# Mutating a minibinder against a cyanobacterial glyoxalase

This site on a glyoxalase from Cyanophyceae posed a mixed chemical problem: a strand edge needing backbone hydrogen bonds, flanked by aromatic rings and charged groups. All structures and binding effects here were computed, and none were measured.

Target sequence: MAQAKEFYIHGLGCELGRESRLALILNFFGHQVVTHFTPDLPPPQKGIYPRHFGLIFTTLEDWQRILARAKSQGLNFYEPEKLRFPGLITEHRTFFLADPFHNLIEFKFYSHPEAIFGGRELAQVGDR

Starting binder, 63 residues: MTLTEANARRVAALVPPDQEVRVIIDGDNLTLIYGLRGRPYLELSYSFDDEAAFDAWVEEQRR

A model of the two together, with the target as the first chain:
């Protein structure tokens, strides 16, 4: 419980939504994210977690601000900041953090916003 | 498992119609991107072992 607050609230600057003995509900840049804890019983190791989750920022300034905060707070970088697909429509900046529970969290900014969505389009092959 | 367009449509349907949505499938991996235009978008990426795991995940997201 305290490690999650340290990482998400103090480290990343997320707002606390709700808290119980078993879960934190966070305002993760406008999205509700739930972190689960089972301190009282050894639960079955069942459930579906994302392989990773993250945010795609709409401005470079916001992406740079969270990057700078993550560095100043000494958060654990699974992957340092990098530029992917330079010169292509899918060009984006990205970095990954690892939370205390080994969840991978990606933070992206696309140089070309049109690369993010096609409305409710479906893609057979992903360019991540 | 191998995810299909039908699987992707089921996932896209979970997102309210007033939000932008994109679903990317790559073998057994699905990436969901959604959110309100002009705000940070959430990206989730999951791999599923089989159809039952996918179905359970979809039902979990409905609540």
């Amino acid at each position: 419980m305290a490690q999650a607050k340290e990482f998400y609230i103090h480290g990343l600057g997320c707002e606390l939504g709700r808290e119980s003995r078993l879960a934190l509900i966070l305002n993760f840049f406008g999205h509700q994210v739930v972190t689960h804890f089972t301190p009282d019983l050894p639960p079955p190791q069942k459930g579906i977690y994302p392989r990773h989750f993250g945010l795609i920022f709409t401005t470079l300034e916001d992406w740079q601000r969270i990057l700078a905060r993550a560095k100043s707070q000494g958060l654990n970088f699974y992957e340092p900041e990098k530029l992917r697909f330079p010169g292509l429509i899918t060009e984006h900046r990205t970095f990954f953090l690892a939370d205390p529970f080994h969840n991978l969290i990606e933070f992206k900014f696309y140089s070309h916003p049109e690369a993010i969505f096609g409305g409710r389009e479906l893609a057979q092959v992903g360019d991540r | 498992m191998t995810l299909t367009e039908a699987n992707a449509r089921r996932v896209a349907a979970l997102v309210p119609p007033d939000q932008e949505v994109r679903v990317i499938i790559d073998g057994d991996n699905l990436t969901l991107i959604y959110g309100l235009r002009g705000r940070p978008y959430l990206e989730l990426s999951y791999s599923f072992d089989d159809e039952a795991a996918f179905d359970a995940w979809v039902e979990e997201q409905r609540r």

The binder's third strand paired with the target's H52, G54 and I56. Each mutant was made from, and compared with, the current lead, initially this starting design. Mutated positions always belong to the binder.

## A to L at position 8, I to Q at 25, L to E at 42

A8 rested on target L122, I25 paired backbones with target A123, and L42 packed against target F28 and H31. Once these mutations were introduced, the predicted interaction weakened greatly. No reliable pose emerged. A charge beside target F28 may have been costly, though its effect was not isolated.

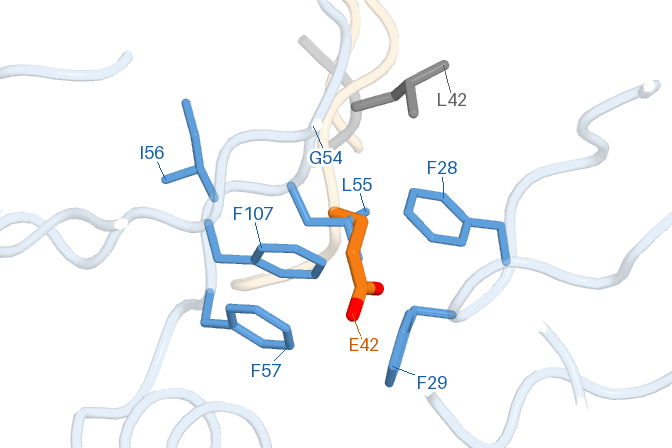
L to E at position 42 overlaid on the earlier pose near target F28 and F29, with the old side chain gray, the new orange and target residues blue. The close-ups each come from a single predicted structure, whose polar contacts are dashed; the text goes by what most predictions agree on, which may be fewer bonds.

## E to K at position 20, I to Y at 25, G to R at 38, S to K at 45

On the target, E20 contacted F117, I25 paired with A123, G38 grazed T58 and S45 paired with H52. Introducing these mutations decreased predicted affinity. The binder could not be placed confidently; K45 may have been repelled by target K108.

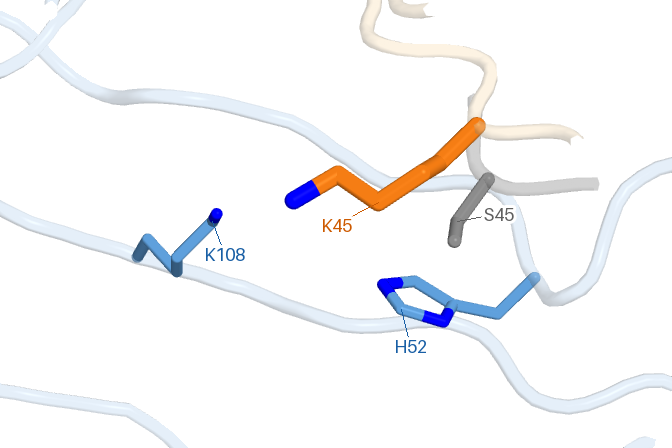
S to K at position 45, with target H52 and K108.

## Y to L at position 34, L to Q at 44, Y to L at 46

Y34 lay against target H31 and L44 against target F53, while Y46 brushed target P50 and R51. Were the binder to take on these mutations, the expected result would be little change in binding. Q44 still met F53 and both new leucines made only glancing contact, suggesting tolerant positions. The current lead stayed.

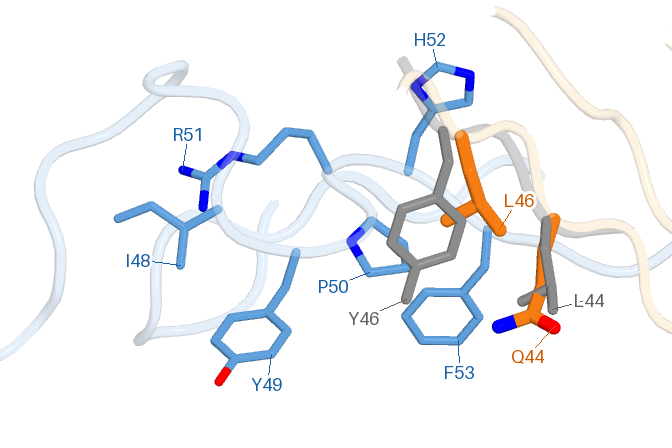
Y to L at position 46 and L to Q at 44, with target P50, R51 and F53.

## P to Y at position 40, S to Q at 47, W to M at 57

Loop residue P40 contacted target F57 and hydrogen-bonded through its backbone to target H31; S47 and W57 had no stable partners. Versus the current lead, this mutant was predicted to be the weaker binder. Its pose was uncertain. Proline's rigidity may have shaped the loop, or tryptophan may have supported the fold.

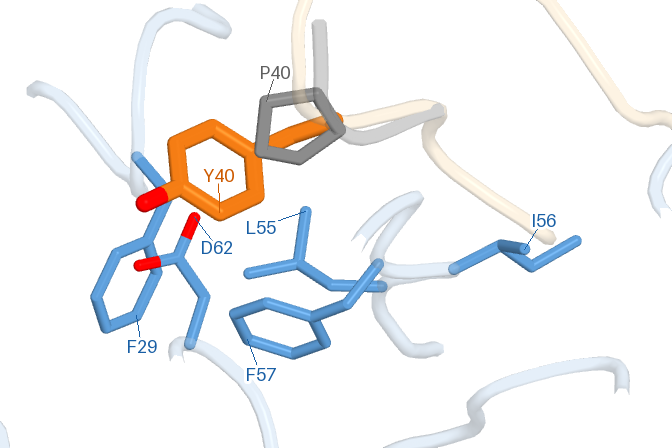
P to Y at position 40, with target F29, L55 and F57.

## I to R at position 24, N to H at 29, S to N at 45, R to Q at 63

I24 touched target G126 and S45 paired with target H52; N29 and R63 made no lasting contact. The mutant was predicted to be affinity-enhancing and became the current lead.

In a shifted pose, H29 packed against target Y49 and hydrogen-bonded to its backbone, while N45 added a hydrogen bond to H52. R24 and Q63 had no steady partners. The gains plausibly outweighed lost packing on target G126, R120 and I56.

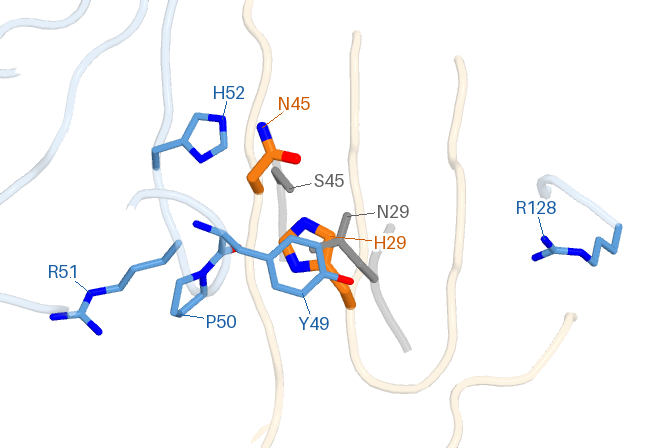
S to N at position 45 and N to H at 29, with target Y49 and H52.

## I to F at position 33, G to T at 35, P to Y at 40

I33 packed against target I56 and F117, G35 skimmed target H31, and P40 engaged target H31 and F57. With these mutations in place, the modelled interaction weakened sharply. No dependable pose remained, perhaps because the larger side chains crowded the interface.

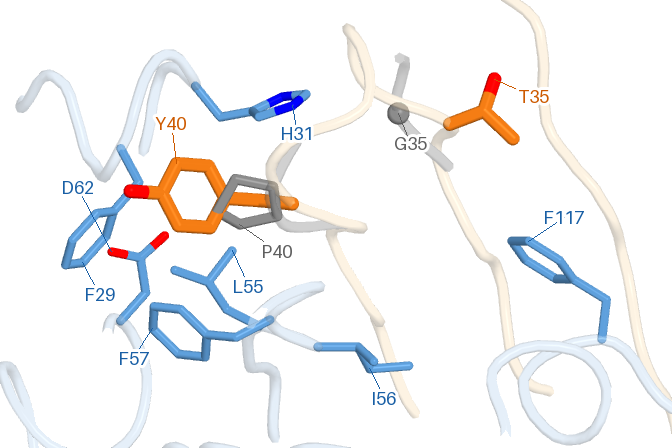
P to Y at position 40 and G to T at 35, with target H31 and F57.

## E to Q at position 5, Y to F at 41, N to A at 45

E5 had no steady contact by then. Y41 paired with target I56 and lay against target T58, I116 and F117; N45 bonded to target H52. Introducing these mutations left predicted affinity about the same, and they were not kept.

F41 preserved those contacts, so the hydroxyl seemed dispensable. As the pose shifted, A45 lost the side-chain hydrogen bond but kept the backbone pairing and reached target Y49, possibly compensating.

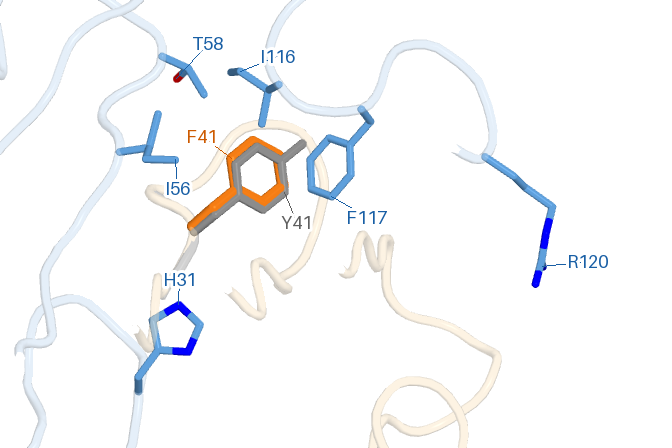
Y to F at position 41, with target I56, T58, I116 and F117.

## R to L at position 22, G to K at 38, P to H at 40, L to I at 42

R22 hydrogen-bonded to the backbone of target I116 and packed against target F117 and Q124. G38 grazed target T58, while P40 and L42 both bonded to target H31. Adopting these mutations would be expected to cause a large loss of binding. No convincing pose was found, possibly because several anchors changed together.

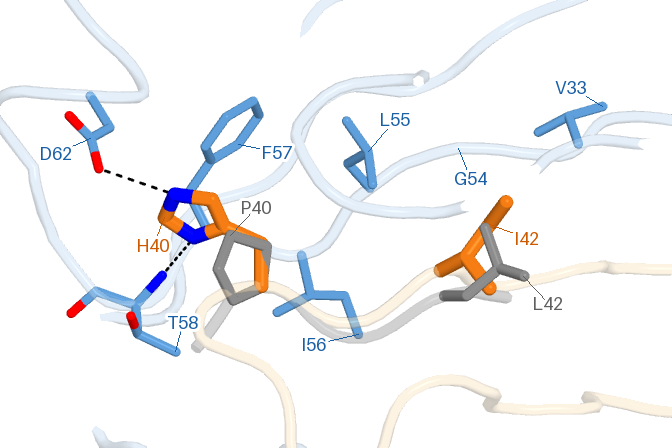
P to H at position 40 and L to I at 42, with target V33, L55 and F57.

## E to L at position 20, V to T at 21, Y to N at 46

E20 lay on target F117, V21 brushed target F117 and Q124, and Y46 contacted target R51. Versus the current lead, this mutant was the stronger predicted binder, and replaced it.

L20 kept the F117 contact, T21 stayed marginal, N46 hydrogen-bonded to R51, and binder Y41 regained its packing on target I56. Leucine probably suited an aromatic face better than glutamate, though no mutation was tested alone.

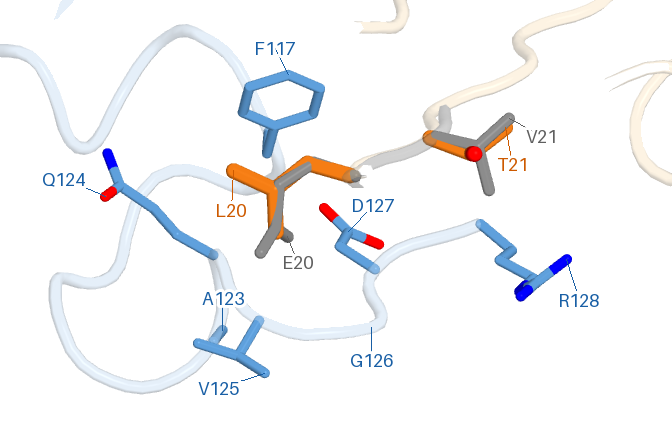
E to L at position 20 and V to T at 21, with target F117 and Q124.

## L to Q at position 42, N to A at 45, N to G at 46

L42 packed against target F28 and H31, while N45 and N46 hydrogen-bonded to target H52 and R51 respectively. The mutant was predicted to be strongly affinity-lowering.

Q42 bonded to H31 but left F28, both asparagine side-chain bonds vanished, and the pose moved, loosening other contacts. Since alanine at 45 had been tolerated before, lost hydrophobic packing or a glycine-destabilized strand seemed likelier causes.

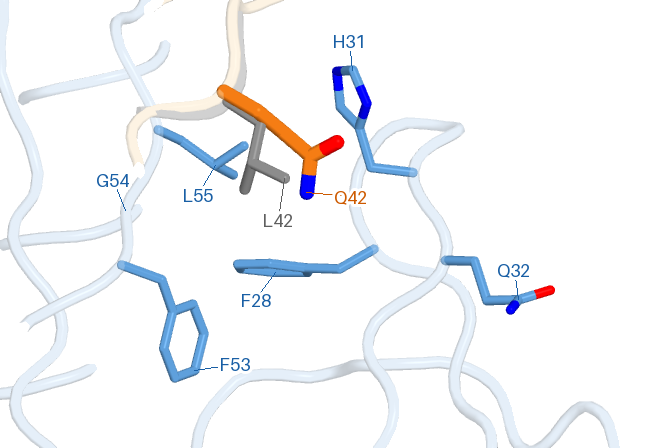
L to Q at position 42, with target F28, H31 and F53.

## N to H at position 7, V to A at 11, Q to R at 61

None of these helical residues touched the target consistently. Once the mutations were introduced, the predicted interaction strengthened, and this mutant became the current lead. The new residues also lacked steady contacts, leaving the gain unexplained.

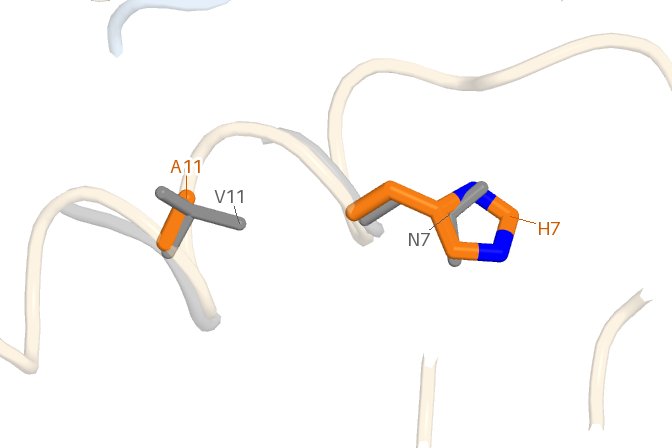
N to H at position 7 and V to A at 11, with no target residue close enough to draw.

## T to V at position 21, H to N at 29, N to S at 45, N to Y at 46

On the target, T21 grazed F117, H29 held Y49, N45 bonded to H52, and N46 now only brushed P50 and R51. Introducing these reversions greatly decreased predicted affinity.

V21 and Y46 gained packing, but the Y49 contacts and the side-chain bond to H52 disappeared. Binder L20 and R22 also left target F117. Together, those losses probably dominated.

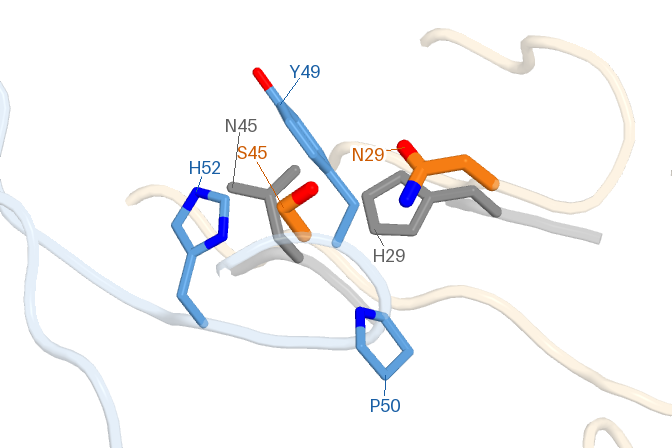
N to S at position 45 and H to N at 29, with target Y49, P50 and H52.

## R to F at position 22, L to F at 42, E to D at 43

R22 bonded to the backbone of target A115 and I116, L42 contacted target F28 and H31, and E43 formed a salt bridge with target K108. Were the binder to take on these mutations, the predicted result would be weaker binding.

F42 additionally reached target V33 and F53, and D43 kept the salt bridge. F22 lay on target F117 but could not donate arginine's hydrogen bonds, a plausible cost.

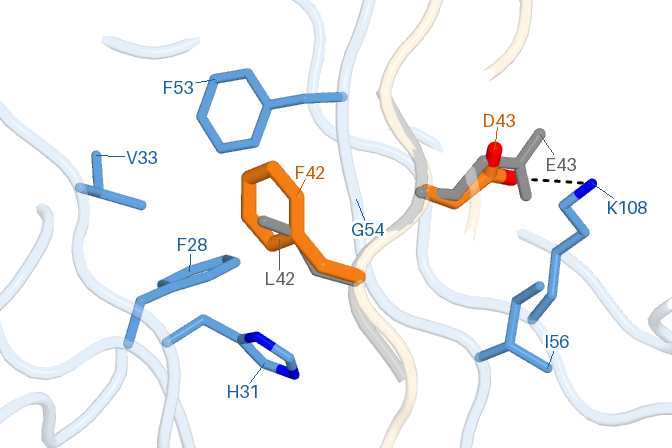
E to D at position 43 and L to F at 42, with target F28, F53 and K108.

## L to P at position 36, N to L at 46, S to A at 47

L36 had no regular partner, N46 skimmed target P50 and R51, and S47 now paired backbones with P50. Versus the current lead, this mutant was probably the weaker binder, according to the prediction. All the new residues made only slight contact, and the P50 pairing was gone, suggesting a frayed strand end.

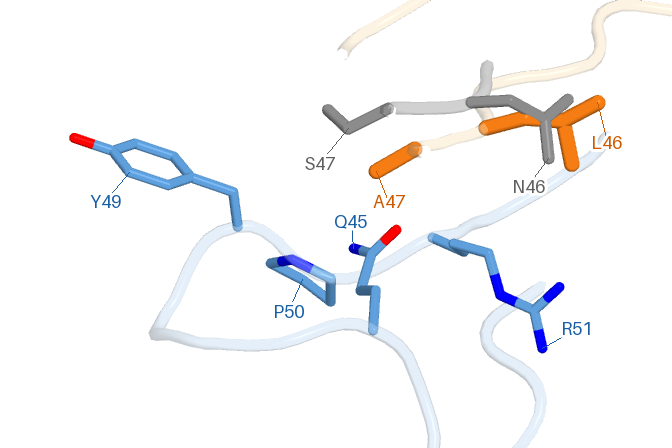
S to A at position 47 and N to L at 46, with target P50 and R51.

## R to N at position 22, P to I at 40, L to F at 44

R22 engaged target A115, I116 and F117; P40 contacted target F29, H31 and F57; L44 grazed target H52 and F53. The mutant was computed to be markedly affinity-lowering.

N22 retained only the I116 bond, I40 traded F29 for target L55, and F44 packed against F53. Binder L20 and I33 left F117, and L42 lost its H31 bond. Shortening residue 22 may have loosened the F117 patch.

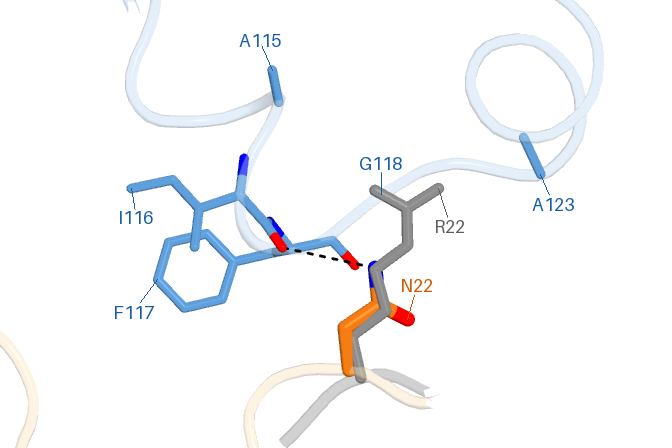
R to N at position 22, with target A115, I116 and F117.

## L to P at position 20, V to A at 23, N to S at 45

L20 lay against target F117, V23 had no steady target partner, and N45 bonded to target H52. Once these mutations were introduced, the predicted interaction weakened greatly.

P20 still touched F117, but S45 lacked the side-chain bond and binder Y41 lost its packing on target I56. Given alanine's earlier tolerance at 45, proline and the smaller residue 23 may also have destabilized the first strand.

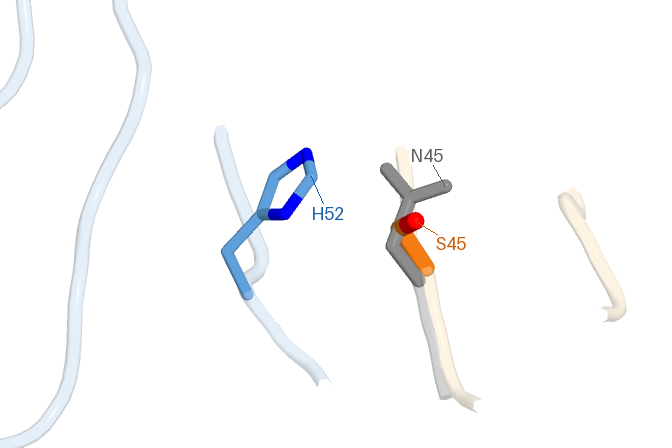
N to S at position 45, with target H52.

## The final design and what the target wants

The best design was the mutant that introduced H7, A11 and R61. It also carried L20, T21, R24, H29, N45, N46 and Q63, and its predicted binding far exceeded the starting design's, with a confidently modelled interface.

Final sequence: MTLTEAHARRAAALVPPDQLTRVRIDGDHLTLIYGLRGRPYLELNNSFDDEAAFDAWVEERRQ

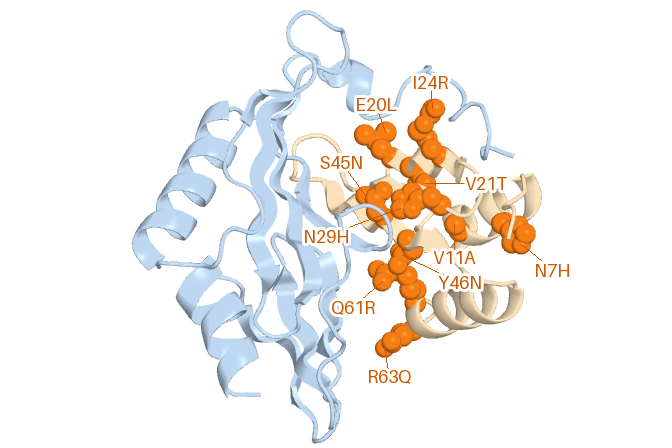
The final complex, target pale blue and binder pale orange, with side chains differing from the start as orange spheres.

The predictions favored a continuous binder strand, with positions 41, 43, 45 and 47 pairing with target I56, G54, H52 and P50. Along it, they favored an aromatic ring at 41, leucine at 42 against target F28, an acid at 43 for target K108, and asparagine at 45, although alanine was tolerated once.

Around target F117, they favored hydrophobic L20 and I33, with R22 reaching the neighboring backbone. Binder H29 suited target Y49, and P40 suited target F29 and F57.

Replacing R22, P40 or L42, or putting lysine or serine at 45 in place of the lead's residue, always accompanied weaker predicted binding, so these appeared to be changes to avoid. Every mutant combined mutations, so each single-position preference remained an inference.